Nanobody substitutions at a mixed hydrophobic and acidic site on MazF

This site on the mRNA interferase MazF, from Paenibacillaceae, posed a problem of mixed chemistry. Isoleucines and phenylalanines lay along a helix studded with acidic side chains, beside polar strands and a basic tail. Covering hydrophobic surface is generally favorable, but stripping water from neighboring charges is costly unless they find new partners.

The target sequence was: MDKDPEISEIWTARIYFKGKVGKNKPRPVLIINFQEESGEYTIQEITSVKPKDPPTYYDGFKKVIEKWKESGLDEPSYVKCAPTNTHKVERVRLKDYIGITSEDDFEAIIEKIFDSRKLPK

The starting nanobody sequence was: QVQLVESGGGMVQPGGSLRLSCAASGFTFSKYIMSWVRRAPGKGPEWVSTILRSGGRTYYADSVKGRFTISRDNAKNTLYLQMNSLKPEDTALYYCARDDFFPGPEIVIGHWGQGTQVTVSS

The two are predicted to dock like this:
């Protein structure tokens, strides 16, 4: 039996991120929330693409996963922390378990996601 | 099932203090950002304060900065709001809220308790 995703874990997801990419290639995502009533997960996009020099606008929202290897990733990776990089998905979209982020990495990532959102007035 | 139960409200005079508590159950409390939101009579919801998972970072609405302090005890699954120097405009129903990280550029609070009433009057 497959385990269910838990908050702070990295899974592969079959989901469309901005355009047509990923249709036949599951992508790594970070689990940041689970809504019990709907059974839906909130995920954040992960990329291995380093910030450019000079950085683009969206490169400013990338947060390095310091312990990427211990988290089961094959190469240095970043969480894309802009609000447009957050998605709600059903369990069926989450395919394979990759690993779990360290507590320090997860906390720092959550802080950047929160700081990247507008605070209410 | 997610449950958030607020307590500690009451009537106080201006300048008084109250401490609100929120008991959380049905989820792993320590993994969630938590907020206080209030609703004054005849008005929509107003964000008051937010605390990150570890309690190391806190955020406040300008109207309450310096007077209110948010805190949490992850071992007891409890969120707190210490309210000092209370003013009549703080009169509201105060809700404990869990931040569900909804997509979009603004903070969206996905789970709320039933609220606890705070009334500040002379």
């Amino acid at each position: 039996m497959d385990k269910d995703p838990e908050i702070s874990e990295i899974w592969t997801a079959r989901i469309y991120f901005k355009g047509k990419v990923g249709k036949n290639k599951p992508r790594p995502v970070l689990i940041i929330n689970f809504q019990e009533e709907s059974g839906e997960y909130t995920i954040q996009e992960i990329t291995s693409v380093k910030p450019k020099d000079p950085p683009t606008y969206y490169d400013g929202f990338k947060k390095v996963i310091e312990k990427w290897k211990e988290s089961g990733l094959d190469e240095p990776s970043y969480v894309k922390c802009a609000p447009t990089n957050t998605h709600k998905v059903e369990r069926v979209r989450l395919k394979d378990y990759i690993g779990i982020t360290s507590e320090d990495d997860f906390e720092a990532i959550i802080e950047k996601i929160f700081d990247s959102r507008k605070l209410p007035k | 099932q997610v449950q958030l139960v607020e307590s500690g409200g009451g009537m106080v005079q201006p300048g008084g203090s109250l401490r609100l508590s929120c008991a959380a159950s049905g989820f792993t409390f320590s993994k969630y950002i938590m907020s206080w939101v209030r609703r004054a009579p005849g008005k929509g919801p107003e964000w008051v304060s937010t605390i990150l998972r570890s309690g190391g970072r806190t955020y406040y609405a300008d109207s309450v900065k310096g007077r209110f302090t948010i805190s949490r005890d992850n071992a007891k699954n409890t969120l707190y709001l210490q309210m000092n120097s209370l003013k009549p405009e703080d009169t509201a129903l105060y809700y404990c809220a869990r931040d569900d990280f909804f997509p979009g550029p603004e903070i969206v609070i996905g789970h709320w308790g039933q609220g606890t009433q705070v009334t500040v009057s002379s």

All structures and binding effects described here came from computation, not experiment. Residues were numbered sequentially along each chain, without an antibody numbering scheme.

In the first trial, the binder bearing Arg53Leu was predicted to stick to the target far better than the starting design. In CDR2, Arg53 had rested against target Phe106 and formed a salt bridge with Glu107. Leucine gave up the bridge but lay against both residues and also reached target Ile110, suggesting that a compact hydrophobic group suited this part of the helix. This design became the running best.

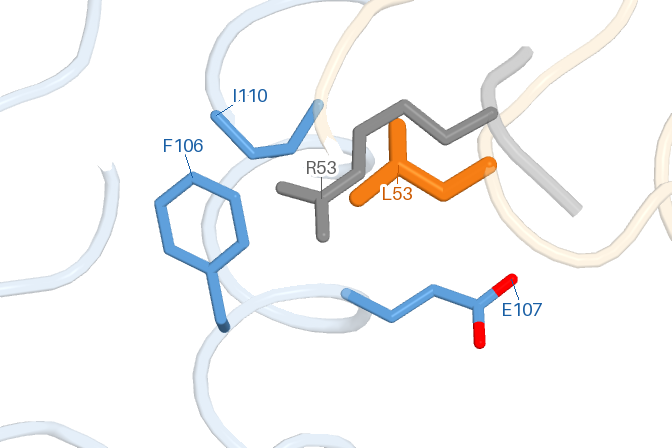
Arg53Leu, with the old side chain gray, the new one orange, and target Phe106, Glu107 and Ile110 blue. Each close-up shows one of several predicted models, with close polar atoms joined by dashes; the text counts only contacts that most of the models share.

Following Arg98Lys and Asp100Gly in CDR3, the target was expected to be bound far worse than by the running best. Lys98 kept arginine's hydrogen bond to the target's Phe34 backbone but lost the bond to Asn33 and the salt bridge with Glu36. Gly100 lost a backbone hydrogen bond to target Asn33, and the binder shifted. Either substitution could have loosened this polar network, and neither was kept.

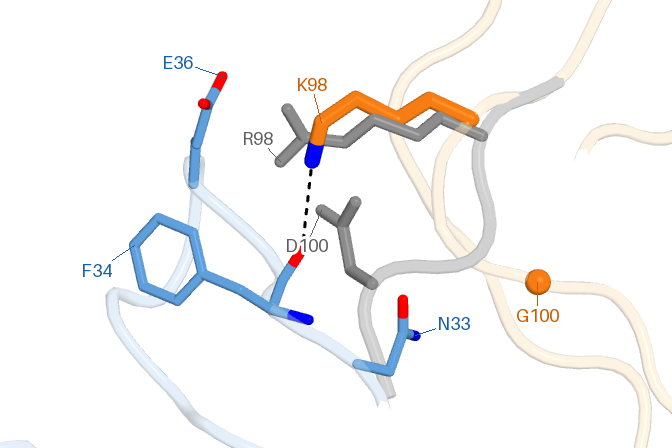
Arg98Lys and Asp100Gly near target Asn33, Phe34 and Glu36, with the old binder laid onto the new pose.

The Arg57Ser and Phe102Gln mutant was predicted to bind about as avidly as the running best. In CDR2, serine replaced a salt bridge to target Glu111 with a hydrogen bond, perhaps a fair exchange. In CDR3, either side chain at 102 only grazed target Gln35 and Lys88. The running best stood.

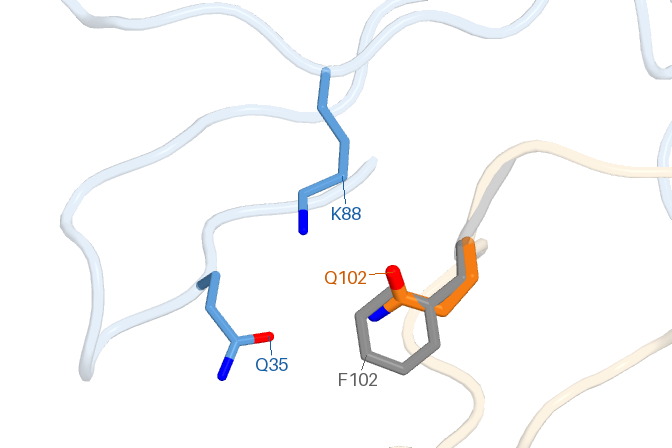
Phe102Gln beside target Gln35 and Lys88.

The binder bearing Lys31Arg and Arg98Tyr was modelled as sticking far worse than the running best. In CDR1, Arg31 gained a salt bridge with target Glu6 but left Ser8 and Phe106. Tyr98 made none of arginine's polar bonds to target Asn33, Phe34 and Glu36, and the pose shifted. The pair was dropped. Suspicion again fell on losing Arg98, although it was never changed alone.

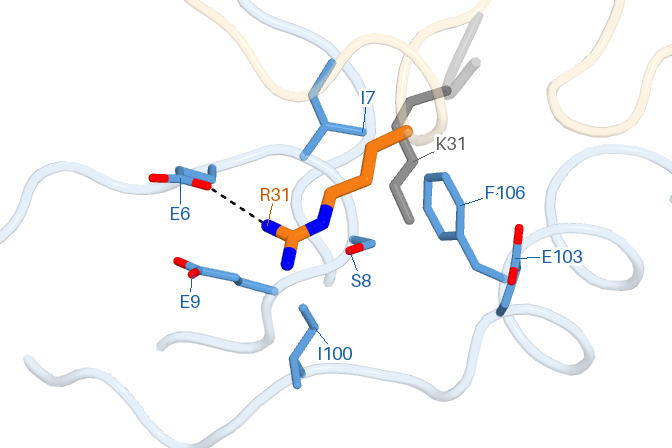
Lys31Arg among target residues including Glu6, Ile7, Ser8 and Phe106.

Following Ile33Tyr in CDR1, predicted binding was weaker than for the running best. Ile33 had nestled against target Ile110 and Phe114. Tyrosine instead met target Ile7 and Asn33 and hydrogen-bonded to the Ile32 backbone, with the binder in a different pose. The larger ring probably could not fit against the helix, and isoleucine stayed.

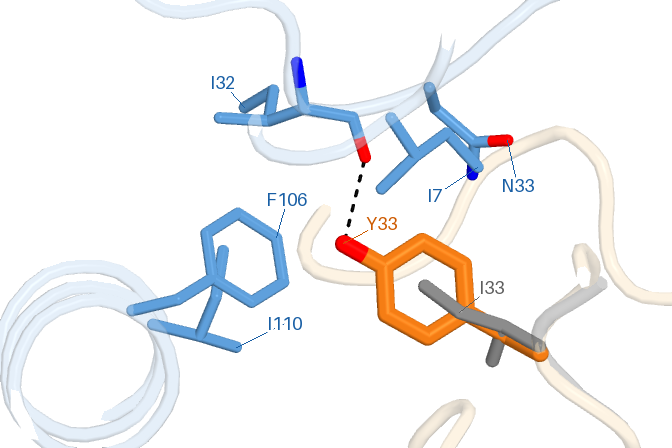
Ile33Tyr with target Ile7, Ile32, Asn33 and Ile110, the old binder laid onto the new pose.

The Gly104Lys mutant was expected to bind far less avidly than the running best. This CDR3 glycine had only brushed target Pro83 and Arg117. Lys104 gained a backbone hydrogen bond to Arg117, but the binder's Phe101, Pro103 and Pro105 lost contact with target Arg117, His87 and Pro83, respectively. Glycine, which was retained, may have allowed a loop shape that a side chain disturbed.

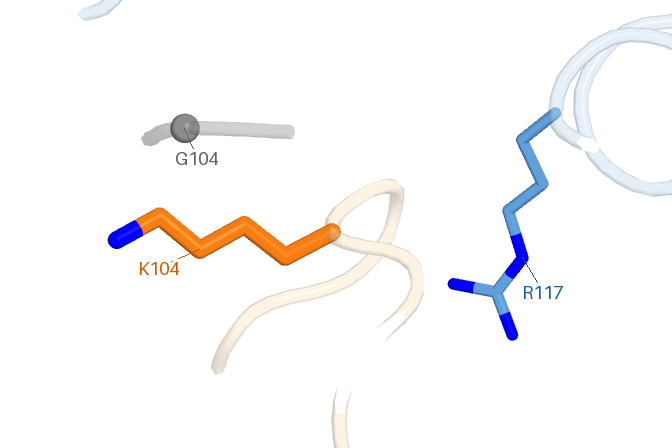
Gly104Lys near target Arg117, with the old binder laid onto the new pose.

The binder bearing Lys31Leu was predicted to stick about as well as the running best. Leucine preserved the contacts with target Ile7 and Phe106 and lost the one with Ser8. Lysine's hydrocarbon stem thus seemed to matter more than its charge. The substitution was not adopted.

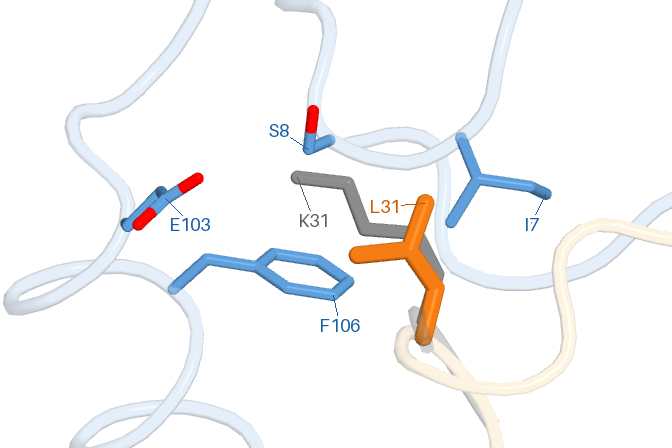
Lys31Leu with target Ile7, Ser8, Glu103 and Phe106.

Following Tyr32Lys and Arg57Lys, the target was expected to be bound worse than by the running best. In CDR1, Lys32 still touched target Ile7 and hydrogen-bonded to Asn33 and the Phe34 backbone, while Lys57 kept the salt bridge with target Glu111. The ring's packing against Asn33 disappeared, as did some CDR3 contacts, but these modest changes did not clearly explain the result. Both substitutions were discarded.

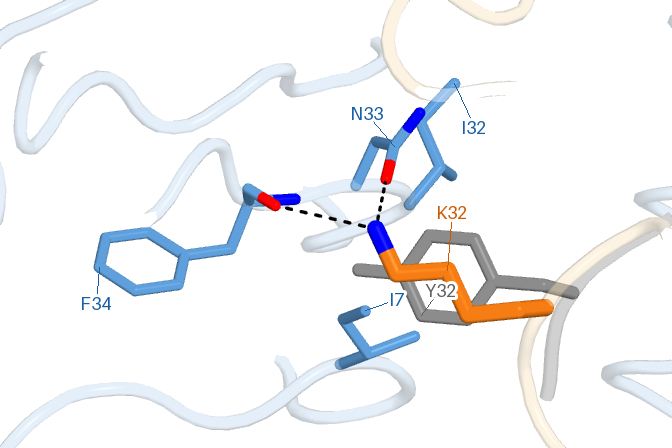
Tyr32Lys with target Ile7, Ile32, Asn33 and Phe34.

The Arg57Ser and Asp99Leu mutant was predicted to bind more avidly than the running best. Both positions surrendered salt bridges, to target Glu111 and Arg117 respectively, and the new side chains made little contact. Further along CDR3, however, Phe101 gained packing against target Phe114 and a backbone hydrogen bond to Thr42, and the binder's Phe102 backbone bonded to target Arg117. Removing the aspartate may have let the loop settle, though no trial isolated that change. Both substitutions were carried forward.

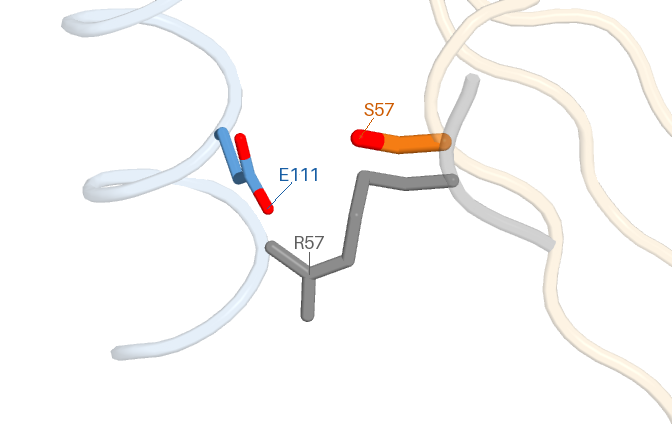
Arg57Ser beside target Glu111.

The binder bearing Ile33Asn and Gly104Met was computed to stick worse than the new running best. Polar Asn33 lost isoleucine's packing against target Ile110 and Phe114. Met104 kept the backbone hydrogen bond that glycine now made to target Arg117, but the binder's Phe101 lost its bond to target Thr42. Lost hydrophobic cover and a disturbed loop were both plausible causes, and neither substitution was kept.

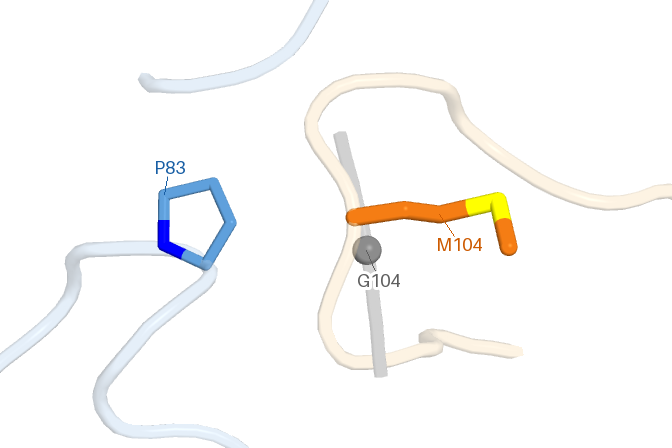
Gly104Met beside target Pro83.

Following Tyr32Phe and Leu52Ile, predicted binding roughly matched that of the running best. Lacking the hydroxyl, Phe32 lost the hydrogen bond to the target's Phe34 backbone but stayed against Ile7. In CDR2, Ile52 traded contact with target Glu111 for Glu107 and Phe114. Either both changes were mild or they offset each other, and the running best was unchanged.

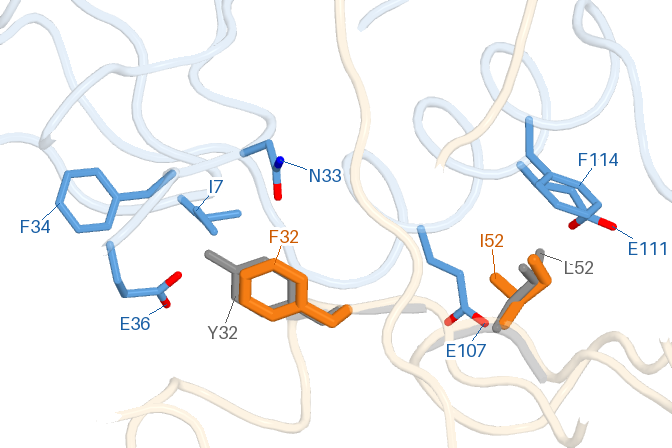
Leu52Ile and Tyr32Phe with target residues including Ile7, Phe34, Glu107, Glu111 and Phe114.

The Asp100Ser mutant was expected to bind less avidly than the running best. Aspartate had lain against target Asn33, whereas the shorter serine only skimmed Asn33 and Gln35. Because this substitution came alone, the loss could be assigned to binder position 100, perhaps through a poorer fit against the target strand. Aspartate stayed.

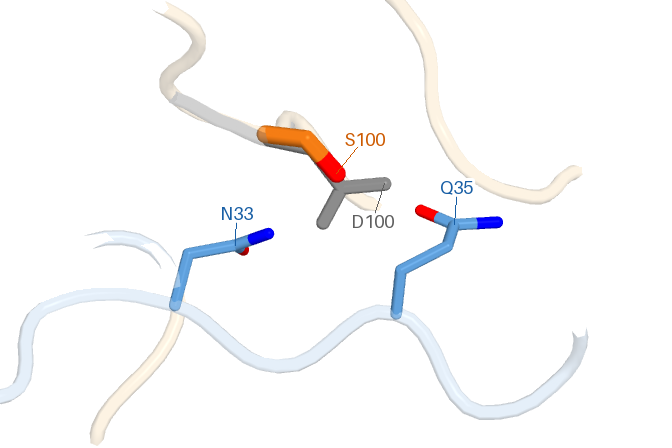
Asp100Ser beside target Asn33 and Gln35.

The binder bearing Phe101His and Gly104His was predicted to stick far worse than the running best. Phe101 had sat among target Ile32, Ile110, Ile113 and Phe114. The more polar histidine left that cluster, and the binder's Phe102 took over part of it. His104 had no steady target contact, losing the backbone bond to Arg117. Weakening the hydrophobic center was probably costly, but replacing Gly104 could also have contributed. The pair was rejected.

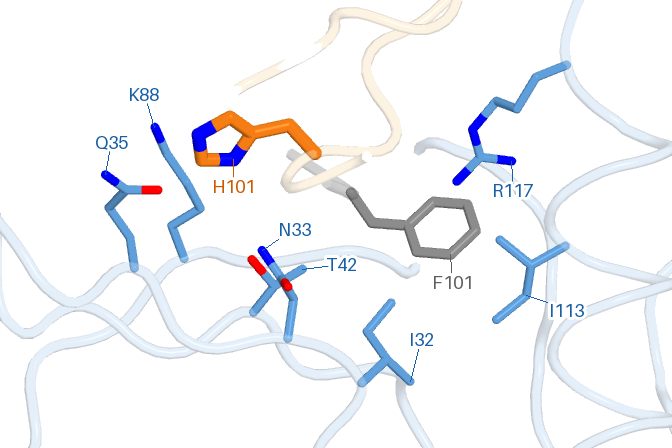
Phe101His among target residues including Ile32, Asn33, Thr42, Lys88 and Ile113.

Following Ser54Arg and Phe102Gln, the target was expected to be bound better than by the running best. In CDR2, Ser54 had hydrogen-bonded to target Glu107. The long, positive arginine formed salt bridges with Glu103, Asp104 and Glu107, an acidic patch on the target helix. Gln102 kept the backbone bond to target Arg117 but lost contact with Gln35. Charge pairing was the likelier explanation, although Ser54Arg was not tested alone. Both substitutions were carried forward.

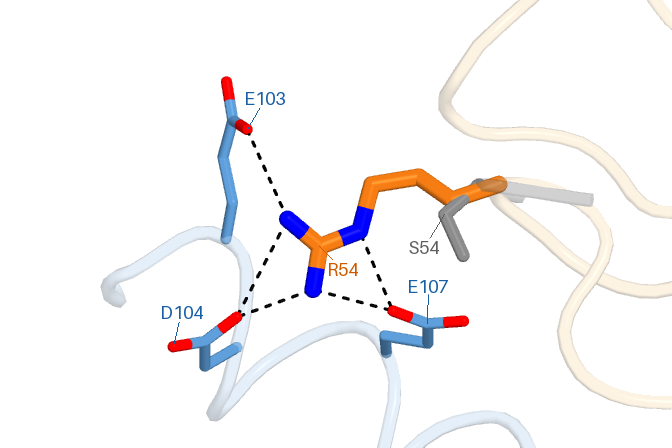
Ser54Arg with target Glu103, Asp104 and Glu107.

The Ser57Asn and Pro103Leu mutant was predicted to bind less avidly than this running best. Asn57 hydrogen-bonded to target Glu111, as serine now did, and Leu103 covered target Thr86, His87 and Lys88, as proline had. These direct contacts explained little. The binder's Phe101 did lose a backbone bond to target Asn33, so proline's rigidity may have helped organize CDR3. Neither substitution was retained.

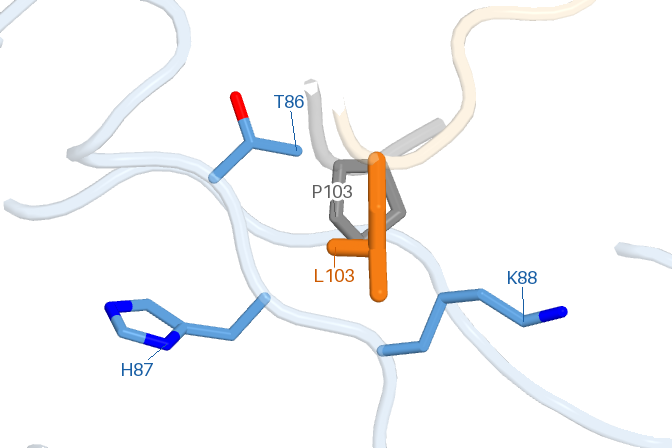
Pro103Leu with target Thr86, His87 and Lys88.

The binder bearing Arg54Glu and Asp100Ser was modelled as sticking worse than the running best. Glu54 lost the salt bridges to target Glu103, Asp104 and Glu107, which presumably repelled its negative charge. Ser100 hydrogen-bonded to target Asn33, but that substitution had already been unfavorable alone, so the charge reversal could not take all the blame. The pair was dropped.

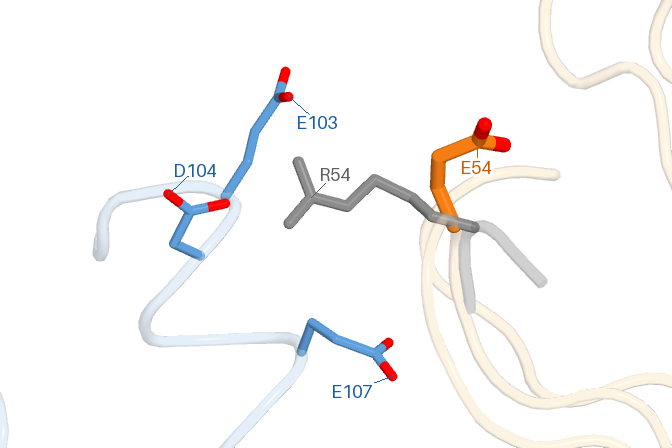
Arg54Glu with target Glu103, Asp104 and Glu107.

Following Lys31Met and Leu99Gln, predicted binding fell below that of the running best. Met31 stayed against target Ile7 and Phe106 but lost lysine's contact with Ser8, which by now included a hydrogen bond. Gln99, like leucine, hardly reached the target. Since leucine had been tolerated at binder position 31, added polarity at 99 was a possible cause, but the contacts did not settle it. Neither change was kept.

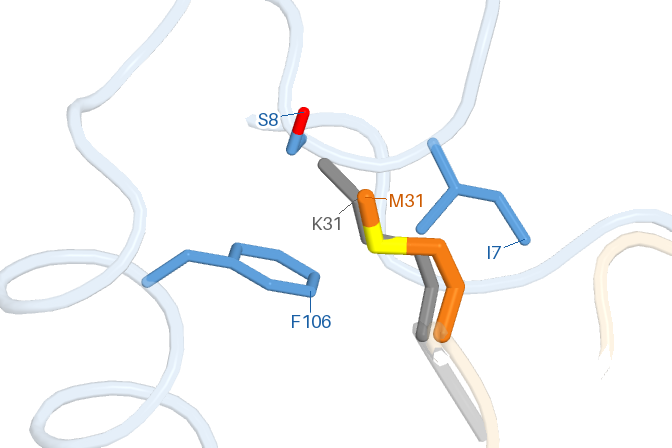
Lys31Met with target Ile7, Ser8 and Phe106.

The Gly56Ala mutant was expected to bind much as the running best did. Both residues at this CDR2 position only brushed target Glu107, so the added methyl group apparently had little to gain or disturb. Glycine remained.

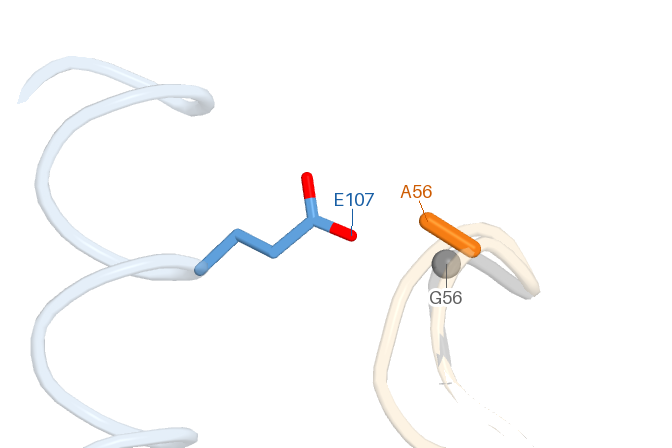
Gly56Ala beside target Glu107.

The best design overall carried Arg53Leu, Ser54Arg, Arg57Ser, Asp99Leu and Phe102Gln. It was predicted to bind far better than the starting nanobody, with a confidently modelled interface.

Its sequence was: QVQLVESGGGMVQPGGSLRLSCAASGFTFSKYIMSWVRRAPGKGPEWVSTILLRGGSTYYADSVKGRFTISRDNAKNTLYLQMNSLKPEDTALYYCARLDFQPGPEIVIGHWGQGTQVTVSS

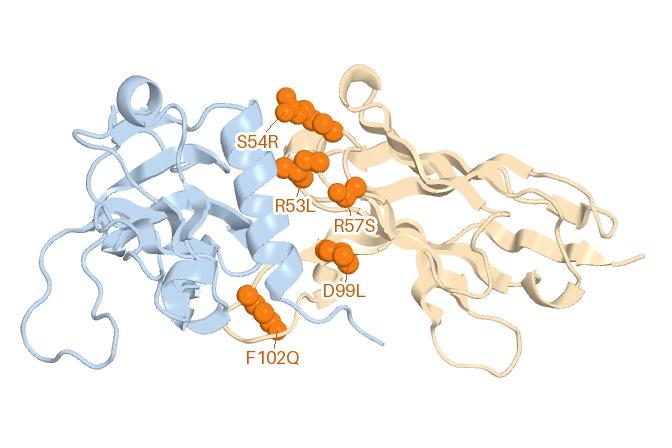
The final complex, with the target pale blue, the binder pale orange and side chains that differ from the start as orange spheres.

Taken together, the predictions favored hydrophobic cover for the target helix: binder Leu53 against target Phe106 and Ile110, binder Ile33 against Ile110 and Phe114, and binder Phe101 in the cluster around target Ile113. They favored positive charge at binder position 54, facing the acidic patch, whereas designs improved despite giving up salt bridges at 53, 57 and 99. Along the target's Asn33 to Glu36 stretch, the preferred binders kept Arg98 and Asp100, with an aromatic ring at 32, while Pro103 and Gly104 probably maintained the shape of CDR3. Binder positions 31 and 56 tolerated leucine and alanine, respectively. The clearest things to avoid were a bulky tyrosine at 33, serine at 100 and lysine at 104. Paired substitutions also argued, less directly, against replacing Arg98, putting polar groups at 33 or 101, and placing an acid at 54.